Mutating a minibinder against chorismate mutase

The target was chorismate mutase from Thermoprotei.

Target sequence: MSYLEELRNEIDVIDEELVRLIAKRLRIVREIARFKVENRIKLLDTQREFKVIEKVRKFSQELGVDPEYLETIFKIIMLICLKEEVRYVEERSSYRCCWEDG

Starting binder sequence: VSDRIPPIAREMIDHYVGFLLEPPFERAKDDESEEAERRLAAEGEAFAQIVAAIVEGPGDEDALALAREAARRHIREFLASR

Structure prediction before any mutation:
Amino acid sequence: MSYLEELRNEIDVIDEELVRLIAKRLRIVREIARFKVENRIKLLDTQREFKVIEKVRKFSQELGVDPEYLETIFKIIMLICLKEEVRYVEERSSYRCCWEDG
Amino acid sequence: VSDRIPPIAREMIDHYVGFLLEPPFERAKDDESEEAERRLAAEGEAFAQIVAAIVEGPGDEDALALAREAARRHIREFLASR
Repeated sequence: MSYLEELRNEIDVIDEELVRLIAKRLRIVREIARFKVENRIKLLDTQREFKVIEKVRKFSQELGVDPEYLETIFKIIMLICLKEEVRYVEERSSYRCCWEDG
Repeated sequence: VSDRIPPIAREMIDHYVGFLLEPPFERAKDDESEEAERRLAAEGEAFAQIVAAIVEGPGDEDALALAREAARRHIREFLASR
């Protein structure tokens, strides 16, 4: 196996772990969405979003990574998670309506 | 503003286009060149496409139009304020 192939295998392992962590984040935000609906809390929480980005930037700097790239990545992750929260609420409303009638 | 796009989706589009533009704005705040303005416009278009695709799905022209309008508005406000 070439050195390049070894490095690509390491990237593949990392990519698998990234996918697992993003999937876990999506599962957690569905539970958060349920809590928000039950307690009449708005799904979009910009104050929380700014705190997340603050932490991401600080940790990026500590690790020697350009904080702008990780900030952009996490903003996209948070948007995807917010869309999942909205989808979760819409699906529950539709499902409950349909099967509760039947 | 399109009636087809729900209020929450319009809010998400407007907020996230601006949110993603924050680092480009910081880079441009002391650079009034035409090149910097072209870069902002290009970044705004890129983020508009990403945000619209995530919020309403690939190919939703109404969402893309809203996202483009939001990008142009955020950029105009930035340029006026620096």

All structures and binding effects described here were predicted by computer rather than measured.

We began with Ile54Leu, in the binder's second helix, and it ranked lower than the starting design. Ile54 lay against the target's Leu79 and Ile80, and leucine reached the same residues. Both side chains are hydrophobic and equal in size, so the branching of isoleucine may have fitted better, though the contacts showed no difference. The start remained the running best.

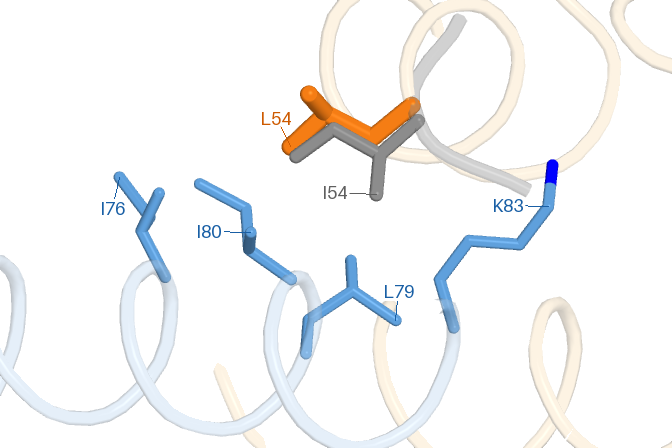
Ile54Leu, with the old side chain in gray, the new one in orange, and target residues Ile76, Leu79, Ile80 and Lys83 in blue. Here and below, any dashes link polar atoms that lie close in one sampled model; the description keeps to bonds found in a majority of the models.

Leu79Glu, in the binder's third helix, left the ranking about where it was. The binder's own Leu79 had no lasting contact with the target, and neither did the glutamate, which probably explains why so sharp a change in chemistry mattered so little. It was not kept.

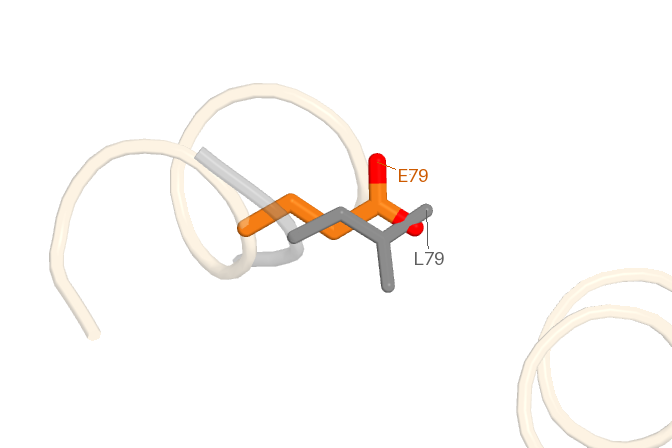
Leu79Glu on the binder, with no target residue near enough to draw.

Back in the second helix, Ile54Asp was disfavored by the calculation. Aspartate still touched the target's Leu79 and Ile80 and also reached its Lys83, but without a salt bridge. A carboxylate pays to shed water beside hydrophobic groups. Taken with the leucine mutant, this suggested that the site cared about both shape and nonpolar character.

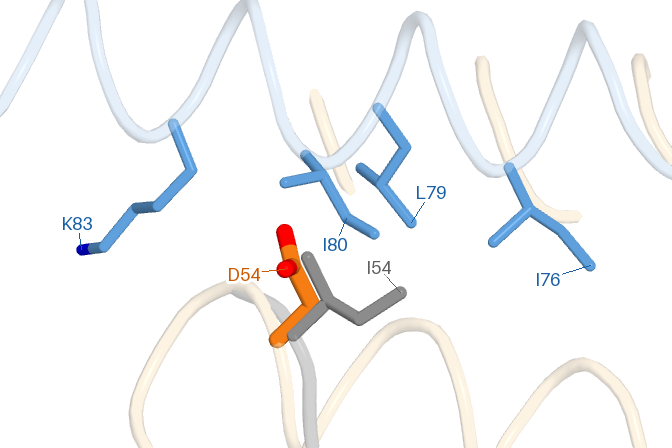
Ile54Asp beside the target's Ile76, Leu79, Ile80 and Lys83.

Glu11Lys/His15Arg/Leu20Ala/Arg27Lys, all in the first helix, ranked far lower. In the running best, Glu11 formed a salt bridge with the target's Lys42 and touched its Leu44, while His15 rested on the target's Leu44 and Thr46 and hydrogen-bonded to its Glu49. Leu20 leaned on target Lys75, and Arg27 paired with target Glu68. The mutant could not be placed on the target with confidence. Reversing the charge opposite Lys42 may have hurt, but no single mutation could be blamed.

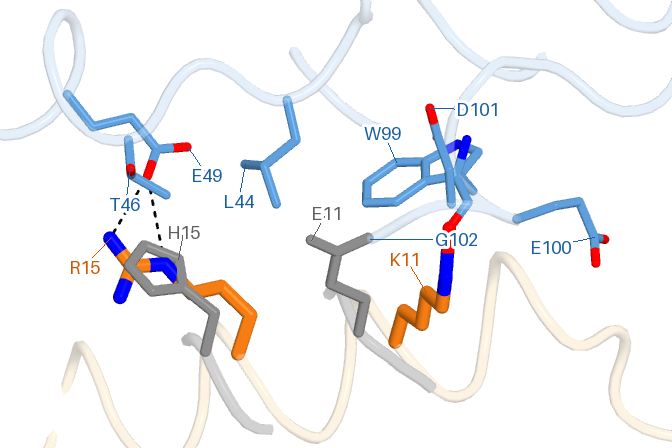
Glu11Lys and His15Arg, with target residues including Leu44, Thr46, Glu49 and Trp99.

Next came Phe19Glu, also in the first helix, which the calculation disfavored. The ring of Phe19 had nestled among the target's Glu49, Phe50, Ile53, Lys75 and Met78, with a backbone hydrogen bond to Lys75. Glutamate held on to Lys75 and even added a salt bridge to it, but lost the other partners, and the binder's Tyr16 stopped packing against target Glu49. A new charge pair apparently could not replace a broad aromatic surface.

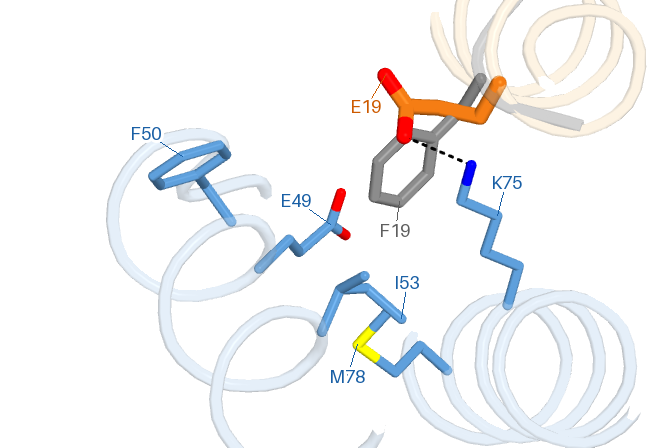
Phe19Glu among the target's Glu49, Phe50, Ile53, Lys75 and Met78.

With Phe19Asp, the design ranked far lower than the running best. Aspartate likewise kept the backbone hydrogen bond and packing with target Lys75 and gave up the rest of the ring's packing. This shorter acid made no salt bridge, however, and sat near the negative charge of target Glu49. Repulsion on top of lost packing would account for the large drop.

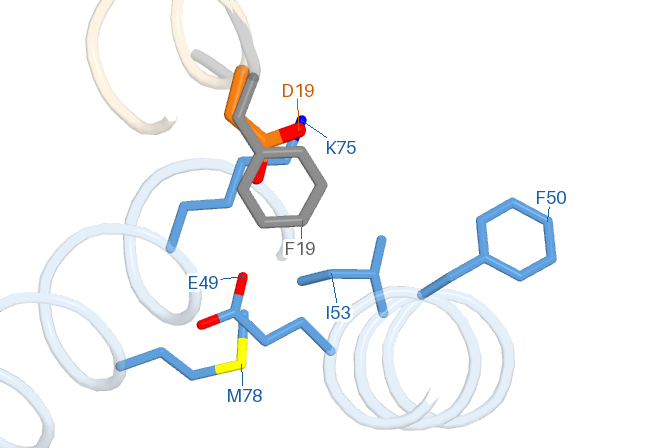
Phe19Asp with target residues Glu49, Phe50, Ile53, Lys75 and Met78.

Glu11His/Tyr16Lys/Val51Thr/Ile54Ala spanned the first two helices and was strongly disfavored. No reliable bound arrangement emerged, leaving only the old contacts to reason from. Tyr16 had hydrogen-bonded to the target's Glu49 and covered its Met78 and Leu79. Val51 and Ile54 also met that leucine, and Glu11 paired with target Lys42. Making the cover over this hydrophobic patch smaller and more polar was a plausible cause, although the mutations could not be separated.

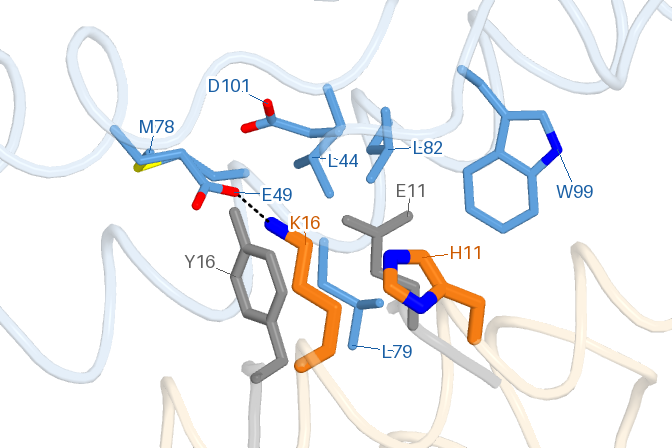
Tyr16Lys and Glu11His, with target residues including Leu44, Glu49, Met78, Leu79 and Leu82.

The first-helix mutant His15Arg/Leu20Val/Glu22Arg/Arg27His also ranked much lower. Glu22 had been in a mixed setting, bridged to the target's Lys75 but close to its Glu71, so arginine might merely have exchanged one repulsion for another. The other mutations altered the partners of target Glu49, Lys75 and Glu68. With the mutant's placement uncertain, the cause stayed open.

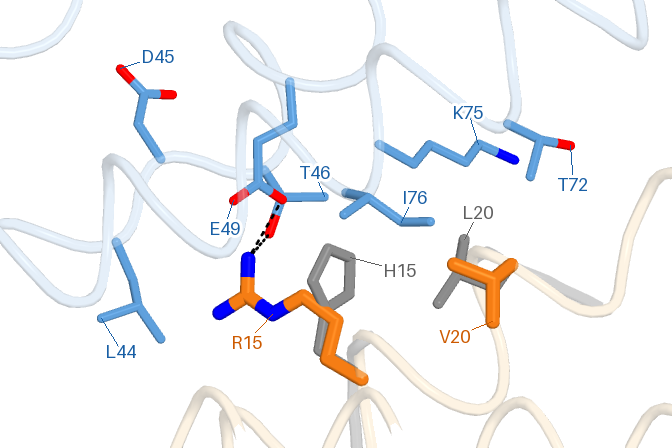
His15Arg and Leu20Val, with target residues including Leu44, Thr46, Glu49 and Lys75.

Asp3Asn, in the binder's N-terminal loop, was neither favored nor disfavored. Neither side chain engaged the target steadily, so removing the charge had no evident interaction to alter. The running best was still the starting design.

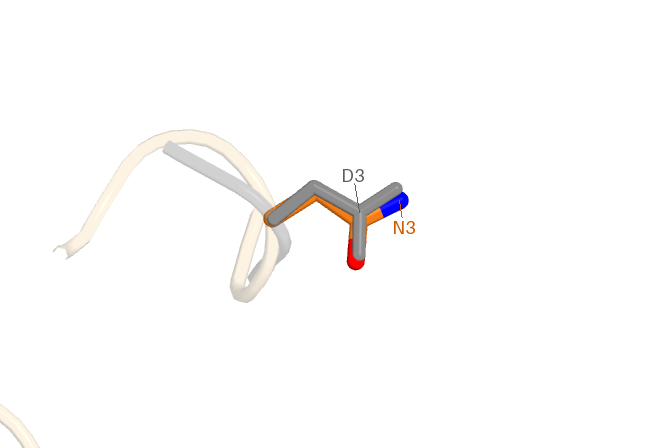
Asp3Asn, with no target residue within drawing distance.

Val55Tyr, at the end of the second helix, was heavily disfavored. Val55 had made a backbone hydrogen bond to the target's Lys83, whereas tyrosine held no stable contact at all. Elsewhere, the binder's Ile8, Met12 and Ile54 picked up target Leu43, Leu79 and Lys83, respectively. The bulky ring may have shifted the binder into a poorer fit despite those additions.

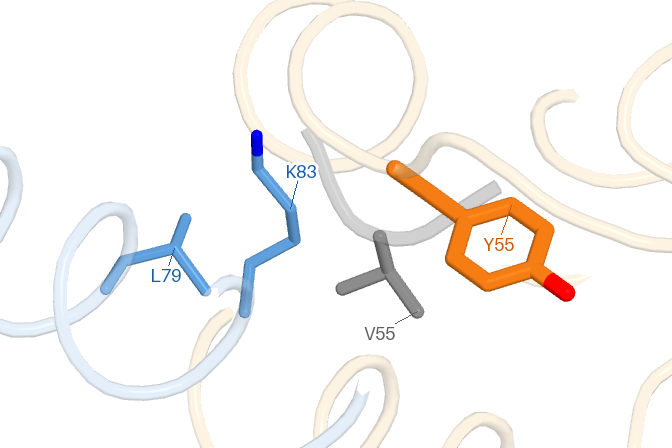
Val55Tyr near the target's Leu79 and Lys83.

Val55Ala put a smaller residue at the same position, and it ranked lower. The backbone hydrogen bond to target Lys83 survived. The binder's Met12 gained target Leu79 and its Tyr16 gained target Leu82, but its Phe19 lost target Phe50. Since both a larger and a smaller residue rearranged distant contacts, valine seemed to help seat the binder, and it stayed.

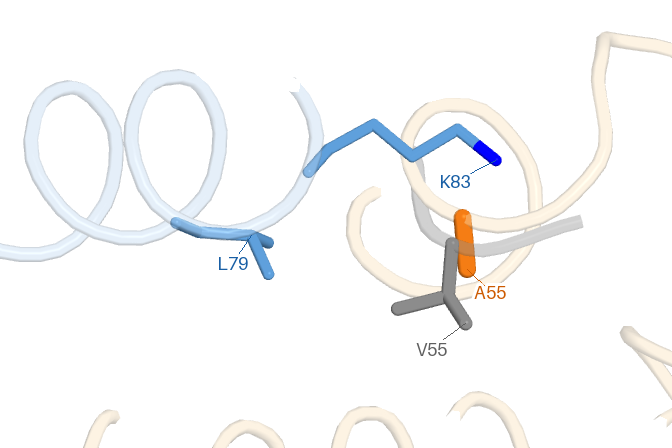
Val55Ala near the target's Leu79 and Lys83.

Pro23Leu, in the first helix, was favored by the calculation and became the running best. Proline had touched the target's Glu68 and Glu71, and so did leucine, so the contacts did not explain the gain. Proline lacks the amide hydrogen that a helix uses for bonding, and leucine may have steadied this stretch of backbone.

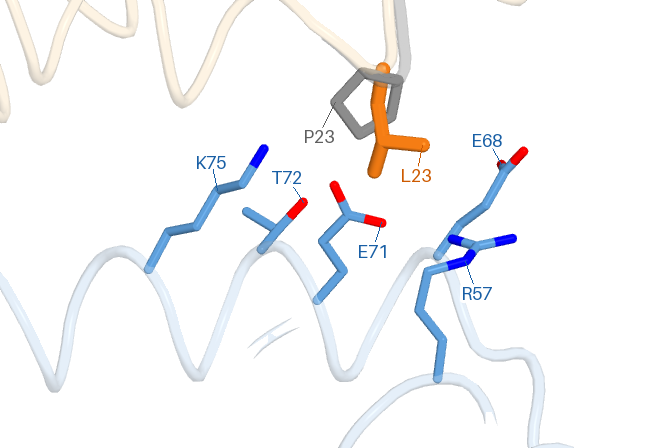
Pro23Leu with the target's Arg57, Glu68, Glu71, Thr72 and Lys75.

On that background, Asp3Asn/Ile8Glu/Leu23Pro/Arg72Glu ranked lower. Positions 3 and 72 had no steady target partners before or after, and the restored proline met the same glutamates as leucine. In the loop, Ile8 had only grazed target Val86, while Glu8 came near the like-charged target Glu90. Glu8 also met target Trp99, as did the binder's Glu11 and Met12. Undoing Pro23Leu probably contributed, and repulsion may have added to the loss.

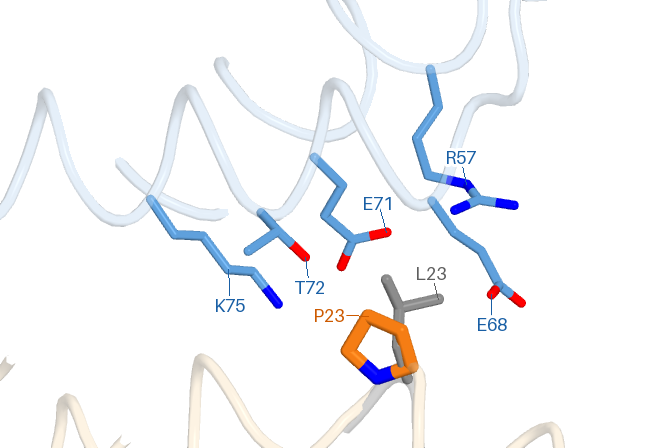
Leu23Pro with the target's Arg57, Glu68, Glu71, Thr72 and Lys75.

Met12Leu, a conservative mutation in the first helix, was disfavored as well. Methionine spanned the target's Leu82 and Lys83, but leucine retained only Leu82. The longer, more flexible chain seemed better able to follow this surface, and Met12 was retained.

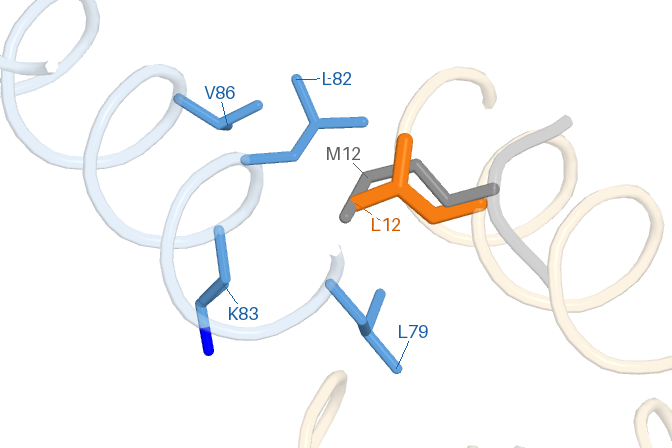
Met12Leu facing target residues Leu79, Leu82, Lys83 and Val86.

Asp3Asn/Ile8Ser/Ala42Ser/Glu56Gln ranked higher, and all four mutations joined Leu23 in the running best. The new residues did little directly. In the loops, Asn3 brushed target Lys42, Gln56 brushed target Lys83, and Ser8 gave up a faint contact with target Val86. Position 42, in the binder's second helix, remained without a partner.

The larger change was among the neighbors. The binder's Ile5 now lay against target Arg40 and made a backbone-to-backbone hydrogen bond with target Leu43, and its Pro6 settled on target Val86, although its Glu11 left target Leu44. A better-seated N-terminal loop was a likely explanation, but the credit belonged to the set as a whole.

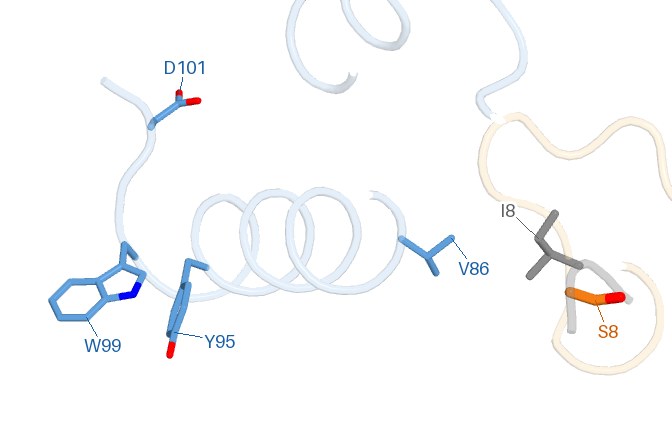
Ile8Ser with the target's Val86, Tyr95, Trp99 and Asp101.

Arg27Thr, in the first helix, sent the design far down the ranking. Arginine had formed a salt bridge with target Glu68, and the short, neutral threonine found no steady partner. The binder's Ile5 and Pro6 also lost their newly gained contacts, while its Ser8 hydrogen-bonded to target Glu90 and, along with Glu11, touched target Trp99. The salt bridge may therefore have helped position the whole binder, and Arg27 stayed.

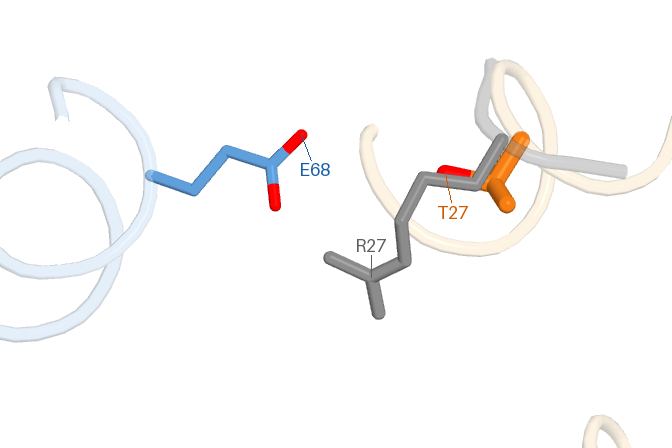
Arg27Thr opposite the target's Glu68.

The reversion Asn3Asp made no appreciable difference to the ranking. Only the glancing contact with target Lys42 disappeared, which suggested that Asn3 had contributed little to the earlier gain. The running best kept its asparagine.

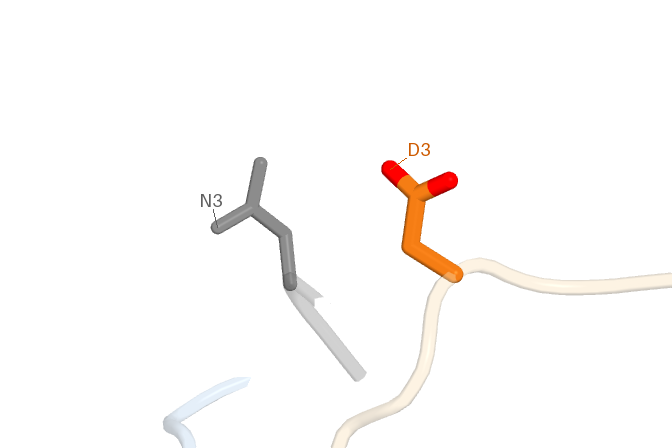
Asn3Asp, with the old binder laid onto the new pose and no target residue close enough to draw.

Pro6Ile, in the N-terminal loop, was favored and carried forward. Proline had reached only the target's Val86, whereas isoleucine extended across its Val86, Val89 and Glu90. The binder's Pro7 traded target Leu82 for Leu43, and its Phe19 gained contact with target Phe50. A larger hydrophobic side chain, perhaps helped by a freer backbone, appeared to fit the loop more closely to the target helix.

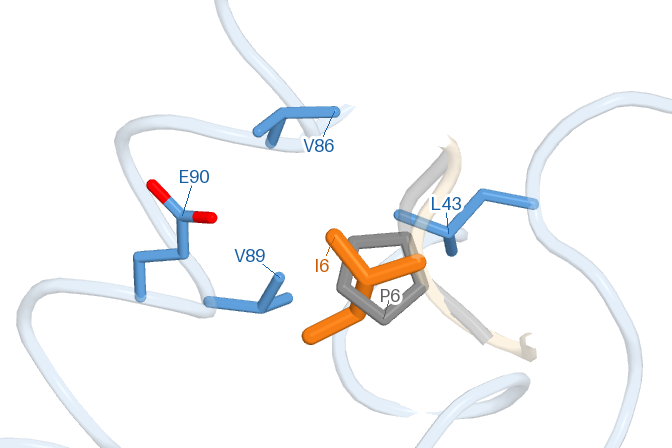
Pro6Ile with target residues Leu43, Val86, Val89 and Glu90.

The best design overall was thus Asp3Asn/Pro6Ile/Ile8Ser/Pro23Leu/Ala42Ser/Glu56Gln. It ranked far higher than the start, and its interface was predicted with confidence.

Final binder sequence: VSNRIIPSAREMIDHYVGFLLELPFERAKDDESEEAERRLASEGEAFAQIVAAIVQGPGDEDALALAREAARRHIREFLASR

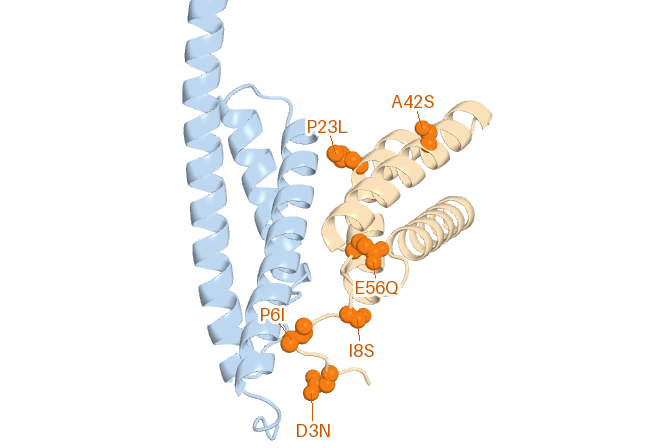
The whole final complex, with the target in pale blue, the binder in pale orange, and side chains that differ from the start as orange spheres.

So what did this target want from a binder? The predictions favored a hydrophobic center with closely matched shapes: an aromatic Phe19 against target Phe50, Ile53 and Met78, a flexible Met12 on target Leu82, a beta-branched Ile54 on target Leu79 and Ile80, and a medium-sized Val55 beside target Lys83. The binder's His15 and Tyr16 supplied hydrogen bonds to target Glu49, though they were only ever mutated in groups. Around that center, the predictions favored a long, positive Arg27 opposite target Glu68, leucine over proline at binder position 23, and a loop with Ile5 bonded to the backbone of target Leu43 and a hydrophobic Ile6 on target Val86 and Val89.

They disfavored acids at binder positions 19 and 54, leucine at 12 or 54, tyrosine or alanine at 55, threonine at 27, and the combined mutations that replaced several of the helices' contact residues at once.